Interviewer: The target, a MADS-box domain-containing protein from flowering plants, is: MGRGKIVIRRIDNSTSRQVTFSKRRNGLLKKAKELAILCDAEVGVMIFSSTGKLYDFASTRFRFIAIWTA

The starting minibinder is: EEEEEEEEVEVEAVREGEGGPYYYRESVRRKLGKNSVNINVETLSKGIRIQILVRGSYDDAESAEAILEIAEKIESRAKEVKKAAEEAAQ

Here is the predicted structure of the unmutated complex.
Amino acid sequence: MGRGKIVIRRIDNSTSRQVTFSKRRNGLLKKAKELAILCDAEVGVMIFSSTGKLYDFASTRFRFIAIWTA
Amino acid sequence: EEEEEEEEVEVEAVREGEGGPYYYRESVRRKLGKNSVNINVETLSKGIRIQILVRGSYDDAESAEAILEIAEKIESRAKEVKKAAEEAAQ
């Protein structure tokens, strides 16, 4: 969509993929937490890697709904 | 050119009476090669519920960029829904 965004650019610069993975994961989780506060919303995030590792965040009363398409 | 990045948007608008602003469900699915990201945003009669499901590898640049884009879209969408709810309460 555009240029000049503050997207953490490609991870291929000498940055470790492990470091970048954690940073981006934490960024999404932080944003979700902020959304829960800003919008007084129930927010849940489930990040499921291709290797089966799960990272998640859920606001106080959020409950995940297990219905997802593949 | 091979498979291009495609954003699939599934919008399901369900109005549940007049007890709240709207019951609204929006799903955004983005495919980036072997990775996919699904976002489900629902506004329920008593508030906003946002559920984000990310599937795929986080060790490539496109997945990382998709995650950040999703975070920005969620923030923008949540602000719009909050504003609409405040107007309905007026």

What is the site like?

Designer: The target offers a helix bearing Arg17, Phe21, Leu28 and Lys31, a strand from Ala41 to Ser49, and a loop around Phe64. Every structure and outcome here is computed, not measured. Replacements are always in the binder, and their contact partners are target residues.

Interviewer: The start has no reliable pose to give contacts. How do you rate Tyr58→Glu with Ile70→Ala for affinity?

Designer: Strongly positive, the prediction says, and this becomes the parent. Glu58, in a loop, lies against Phe21 and Ser49 and hydrogen-bonds to Thr51 and Tyr55. Ala70 makes no lasting contact. A carboxylate plausibly suits those hydroxyls, though either replacement could contribute.

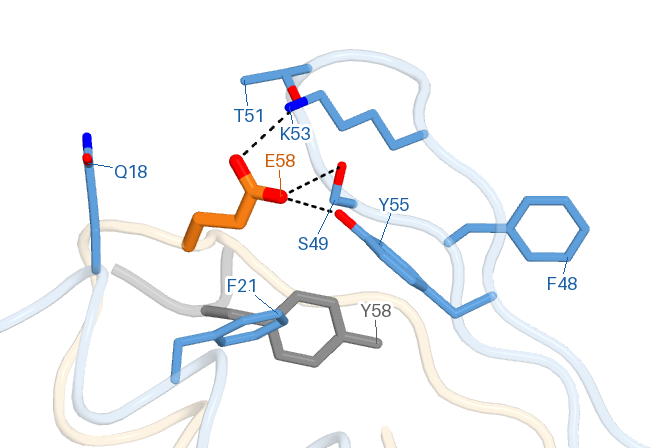
Tyr58→Glu near Phe21, Ser49, Thr51 and Tyr55, with the old side chain gray, the new orange and target residues blue. Only one of the repeated predictions is pictured each time, with dashes for its possible hydrogen bonds; a bond that most other predictions lack is treated as absent in the text.

Interviewer: Gln51 contacts Phe62, Phe64 and Ile65, Arg55 grazes Phe48, and Ser63 meets Phe21. Is binding preserved, improved or reduced following Gln51→Glu, Arg55→Lys and Ser63→Ala?

Designer: Reduced, as modelled. Lys55 reaches Trp68, but Ala63 hardly meets Phe21, and binder Asp59 loses its salt bridge to Arg17. Glu51 puts charge against aromatic rings, possibly another cost.

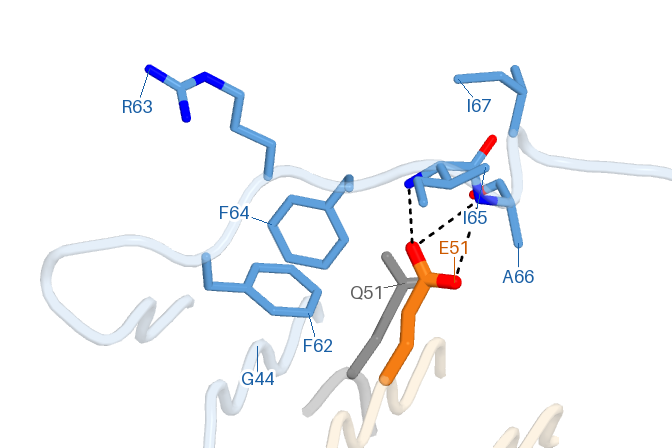
Gln51→Glu beside target Phe62, Phe64 and Ile65.

Interviewer: Arg49 rests on Phe62 and Ile65 and hydrogen-bonds to Arg63's backbone. After Arg49→Leu, with Arg55→Met beside Phe48, is binding more or less avid?

Designer: Far less avid, the prediction suggests, with no dependable pose. Leucine's side chain cannot make that hydrogen bond, which may contribute.

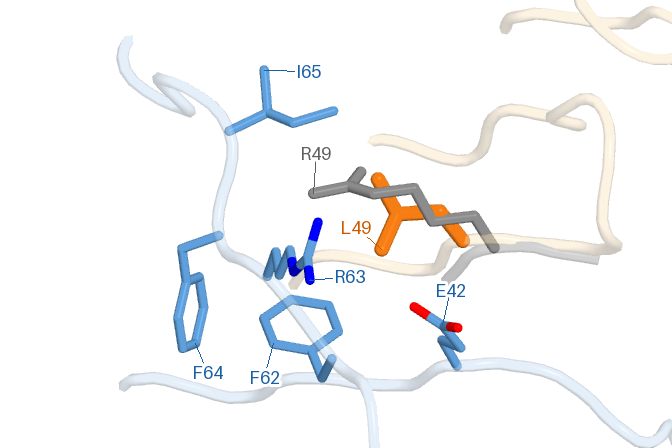
Arg49→Leu near target Phe62, Arg63 and Ile65.

Interviewer: Glu58 bonds to Thr51 and Tyr55, and Glu65 brushes Ile8. Would Glu58→Asn with Glu65→Asp be a step backward?

Designer: Yes, predicted binding worsens. Asp65 has no stable partner, and Asn58 only skims Phe21 and Ser50. Shorter and neutral, it seems unable to reach the hydroxyls.

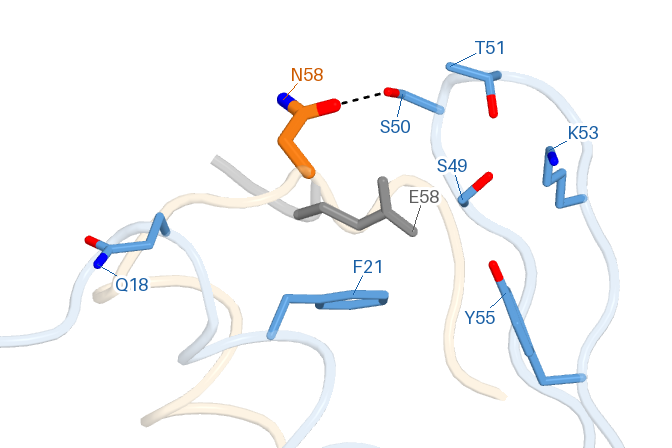
Glu58→Asn near target Phe21, Thr51 and Tyr55.

Interviewer: At the same Phe48 and hydroxyl contacts, how do Arg55→Phe and Glu58→Phe rate?

Designer: Negative for predicted affinity. Phe55 meets Phe48, and Phe58 meets Phe21 and Ile47, but the pose shifts and the Arg17 salt bridge goes. Added packing apparently cannot repay the lost polar bonds.

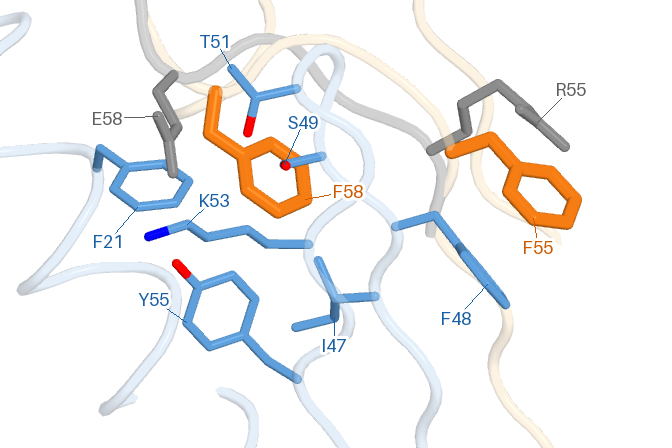
Glu58→Phe and Arg55→Phe around target Phe21, Ile47 and Phe48.

Interviewer: Asn38 grazes Trp68. Ile52 contacts Leu28 and Val45, pairing its backbone with the target strand. Does binding hold up following Asn38→Ala and Ile52→Tyr?

Designer: It is greatly reduced in the model, which finds no convincing pose. Tyrosine may be too bulky between the target's helix and strand.

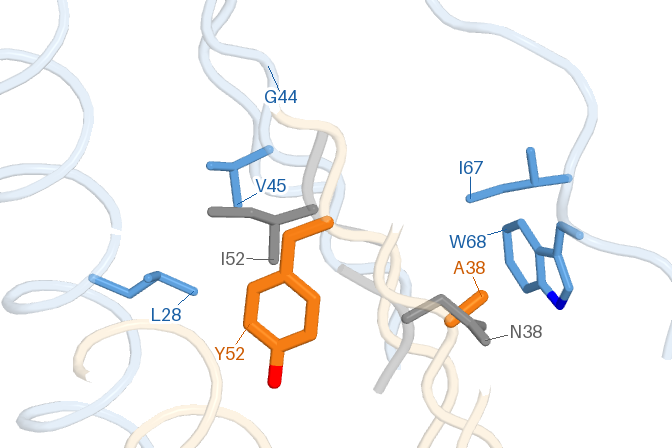
Ile52→Tyr and Asn38→Ala with target Leu28, Val45 and Trp68.

Interviewer: Val54 pairs with Met46 and Phe48 and touches Ile47. After Val54→Leu, plus Arg49→Ile beside Phe62 and Ile65, is binding more or less avid?

Designer: Less avid, as computed. Leu54 keeps the same partners, while Ile49 retains only Phe62. Both mutants at 49 remove arginine's hydrogen-bonding group, a plausible shared cost, though neither isolates it.

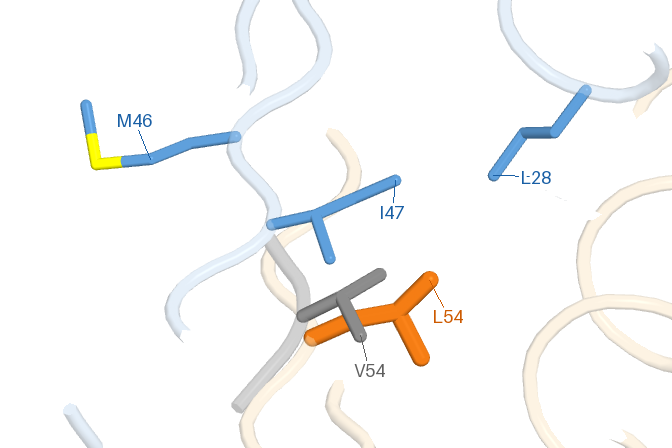
Val54→Leu beside target Leu28, Met46 and Ile47.

Interviewer: Neither Glu1 nor Lys79 has a regular partner. Would Glu1→Asn with Lys79→Phe be a step backward?

Designer: No, a predicted step forward, and the new parent. Neither new residue makes a lasting contact, so the explanation is unclear. Elsewhere, binder Leu44 gains Glu42, Ser57 bonds to Ser50, and Ala70 meets Leu28.

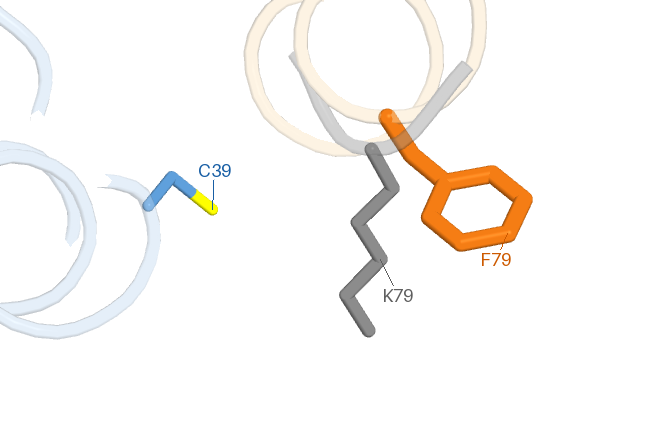
Lys79→Phe near target Cys39.

Interviewer: Arg29 brushes Thr69, Glu58 bonds to Ser49, Thr51 and Tyr55, and Glu75 forms a salt bridge with Lys31. Rate Arg29→Pro, Glu58→Lys and Glu75→Leu.

Designer: Strongly negative, by prediction, with no credible pose. Proline could disrupt the binder's strand, lysine cannot accept those hydrogen bonds, and leucine cannot form a salt bridge.

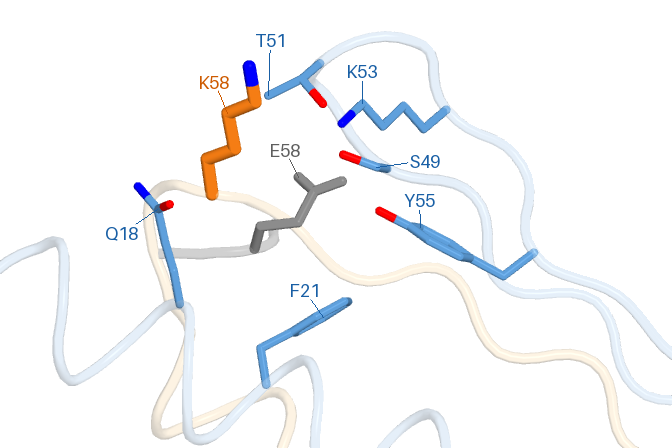
Glu58→Lys laid onto the parent's pose, near target Ser49, Thr51 and Tyr55.

Interviewer: Asp60 grazes Arg17, while Ile67 nestles among Phe21, Arg24, Leu28 and Ile47. Is binding preserved, improved or reduced following Asp60→Glu and Ile67→Val?

Designer: Sharply reduced, as modelled. Glu60 bonds to Ser50, but Val67 keeps only Leu28. Valine probably underfills this hydrophobic hollow.

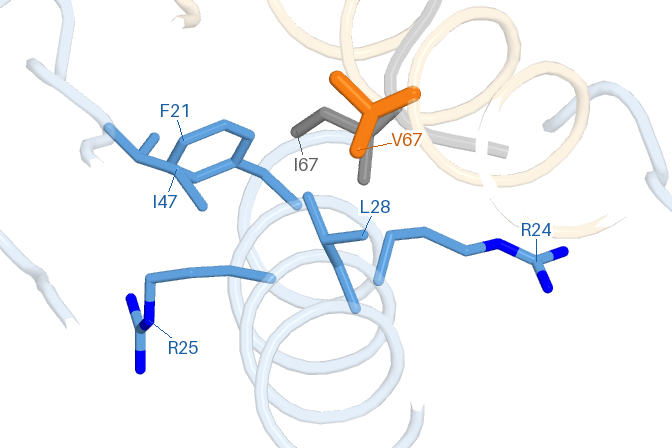
Ile67→Val among target Phe21, Arg24, Leu28 and Ile47.

Interviewer: Asn38 now lacks a steady partner, Ser57 bonds to Ser50, and Ala70 touches Leu28. After Asn38→Ile, Ser57→Gln and Ala70→Phe, is binding more or less avid?

Designer: Much less avid, the model suggests. Ile38 skims Trp68, Gln57 loses the hydrogen bond, and Phe70 finds no stable contact. Bulk at 70 may displace the binder's helix, which would also fit the start's isoleucine.

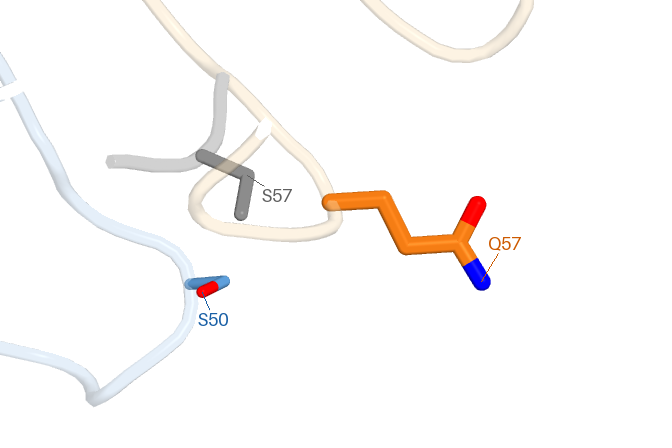
Ser57→Gln near target Ser50, with the old binder laid onto the new pose.

Interviewer: Binder Lys31 has no regular partner, Ile50 pairs with the target strand and contacts Val43, and Leu68 rests on Arg24. Would Lys31→Met, Ile50→Thr and Leu68→Trp be a step backward?

Designer: Yes, a large one in predicted binding, leaving no trustworthy pose. Threonine may be too polar beside Val43, or tryptophan too large beside Arg24.

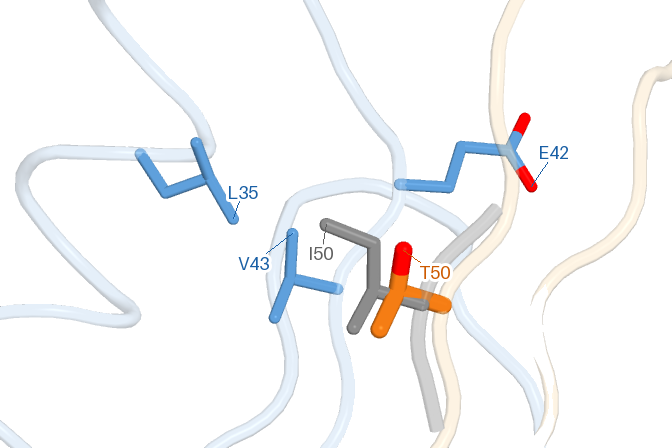
Ile50→Thr near target Leu35, Glu42 and Val43.

Interviewer: Leu53 contacts Phe64 and Trp68, Gly56 pairs with Phe48 and Ser50, and Ile67 fills its hollow. Rate Leu53→Ile, Gly56→Val and Ile67→Leu.

Designer: Null for predicted affinity, so the parent stays. Ile53 meets Met46, Phe48 and Phe64, Val56 adds Phe21 and Ser49, and Leu67 trades Leu28 for Arg25. Binder Ser57 loses its bond, so gains and losses may cancel.

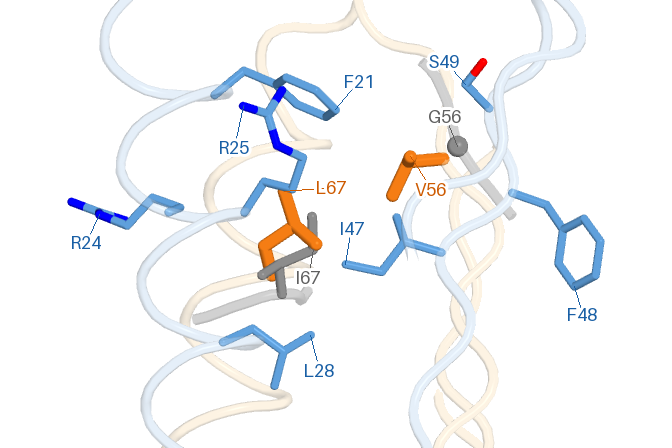
Ile67→Leu and Gly56→Val around target Phe21, Arg24, Arg25 and Ser49.

Interviewer: Binder Lys31 is still unpartnered, Leu53 contacts Phe64 and Trp68, and Ile74 touches target Lys31 and Leu35. What becomes of binding following Lys31→Arg, Leu53→Ile and Ile74→Ala?

Designer: It improves, as computed, and all three carry forward. Ile53 and binder Arg55 settle on Phe48, Arg31 stays unpartnered, and Ala74 hardly reaches Leu35. Isoleucine suits strands, but it also appears in the preceding neutral mutant, so credit is uncertain.

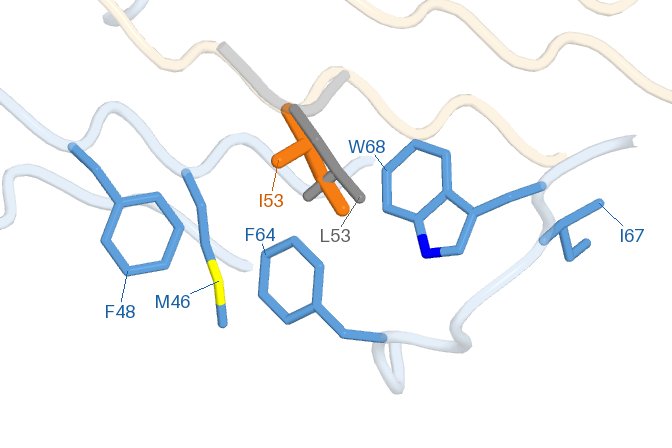
Leu53→Ile near target Met46, Phe48 and Phe64.

Interviewer: Glu5 has no lasting contact, Ser57 now skims Phe21 and Ser50, and Ile67 meets Phe21, Arg24 and Leu28. After Glu5→Leu, Ser57→Asp and Ile67→Leu, is binding more or less avid?

Designer: Apparently neither; predicted binding is about unchanged, and the parent stays. Leu5 is unpartnered and Asp57 hydrogen-bonds to Ser50. Leu67 again leaves Leu28 and reaches Arg25, suggesting a side chain of isoleucine's size is tolerated.

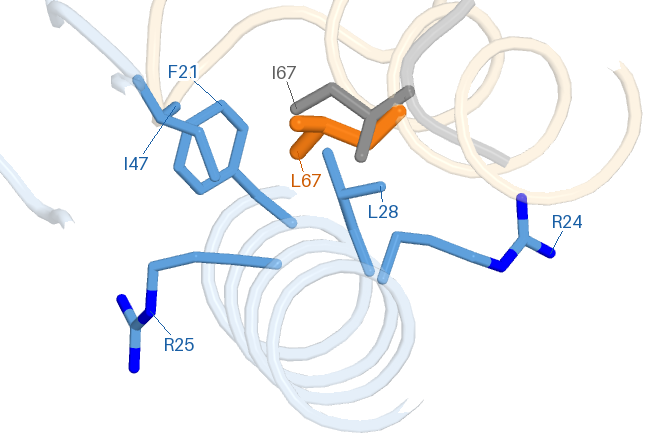
Ile67→Leu among target Phe21, Arg24, Arg25 and Leu28.

Interviewer: Glu3 has no regular partner, Ser57 skims Phe21 and Ser50, and Ala61 grazes Arg17. Would Glu3→Val, Ser57→Asp and Ala61→Pro be a step backward?

Designer: No, a predicted step forward, and all three are kept. Val3 stays unpartnered, Asp57 bonds to Ser50, and Pro61 rests against Arg17. Proline may steady the start of the binder's helix, though its effect is not isolated.

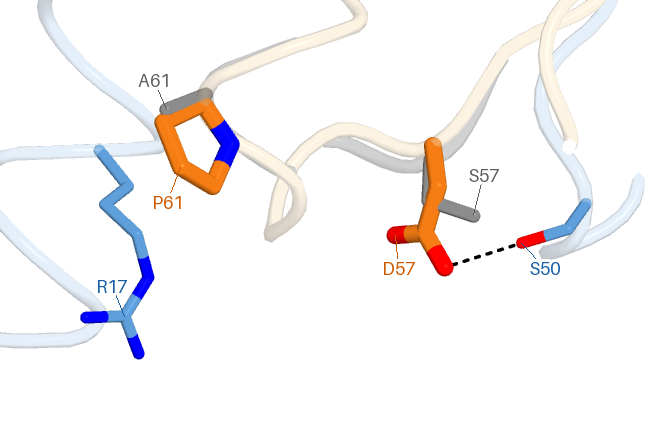
Ser57→Asp and Ala61→Pro beside target Arg17 and Ser50.

Interviewer: Which design is best overall?

Designer: That last mutant, predicted to bind far better than the start, with a confidently modelled interface: NEVEEEEEVEVEAVREGEGGPYYYRESVRRRLGKNSVNINVETLSKGIRIQIIVRGDEDDPESAEAILEAAEKAESRAFEVKKAAEEAAQ

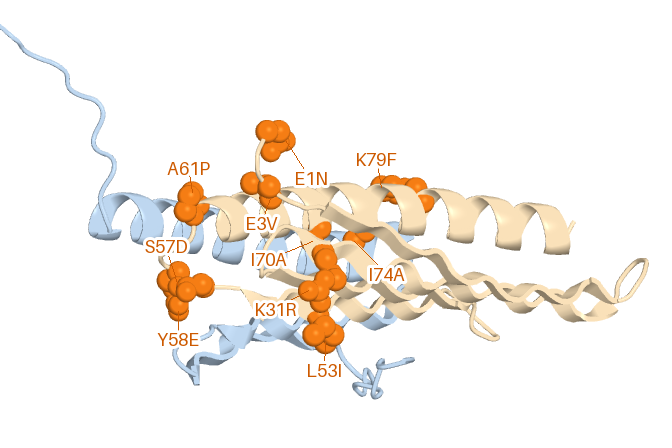
The final complex, target pale blue and binder pale orange, with side chains differing from the start as orange spheres.

Interviewer: What does this target want from a binder?

Designer: The predictions favor a binder strand, residues 48 to 56, paired backbone to backbone with the target's. It carries branched hydrophobic side chains at 50 and 52 to 54, while Arg49 and Gln51 hydrogen-bond to the target's loop. They favor acidic residues next: Asp57 for Ser50, Glu58 for Ser49, Thr51 and Tyr55, and Asp59 for Arg17.

On the binder's helix, they favor Pro61 against Arg17, isoleucine or leucine at 67, small residues at 70 and 74, and Glu75 opposite target Lys31. In the final model, Phe79 also reaches Leu35 and Cys39.

They disfavor replacing Glu58 or Arg49, shrinking 67, adding polarity at 50, and placing aromatics at 52, 68 or 70. Every mutant combines replacements, so these preferences are inferences.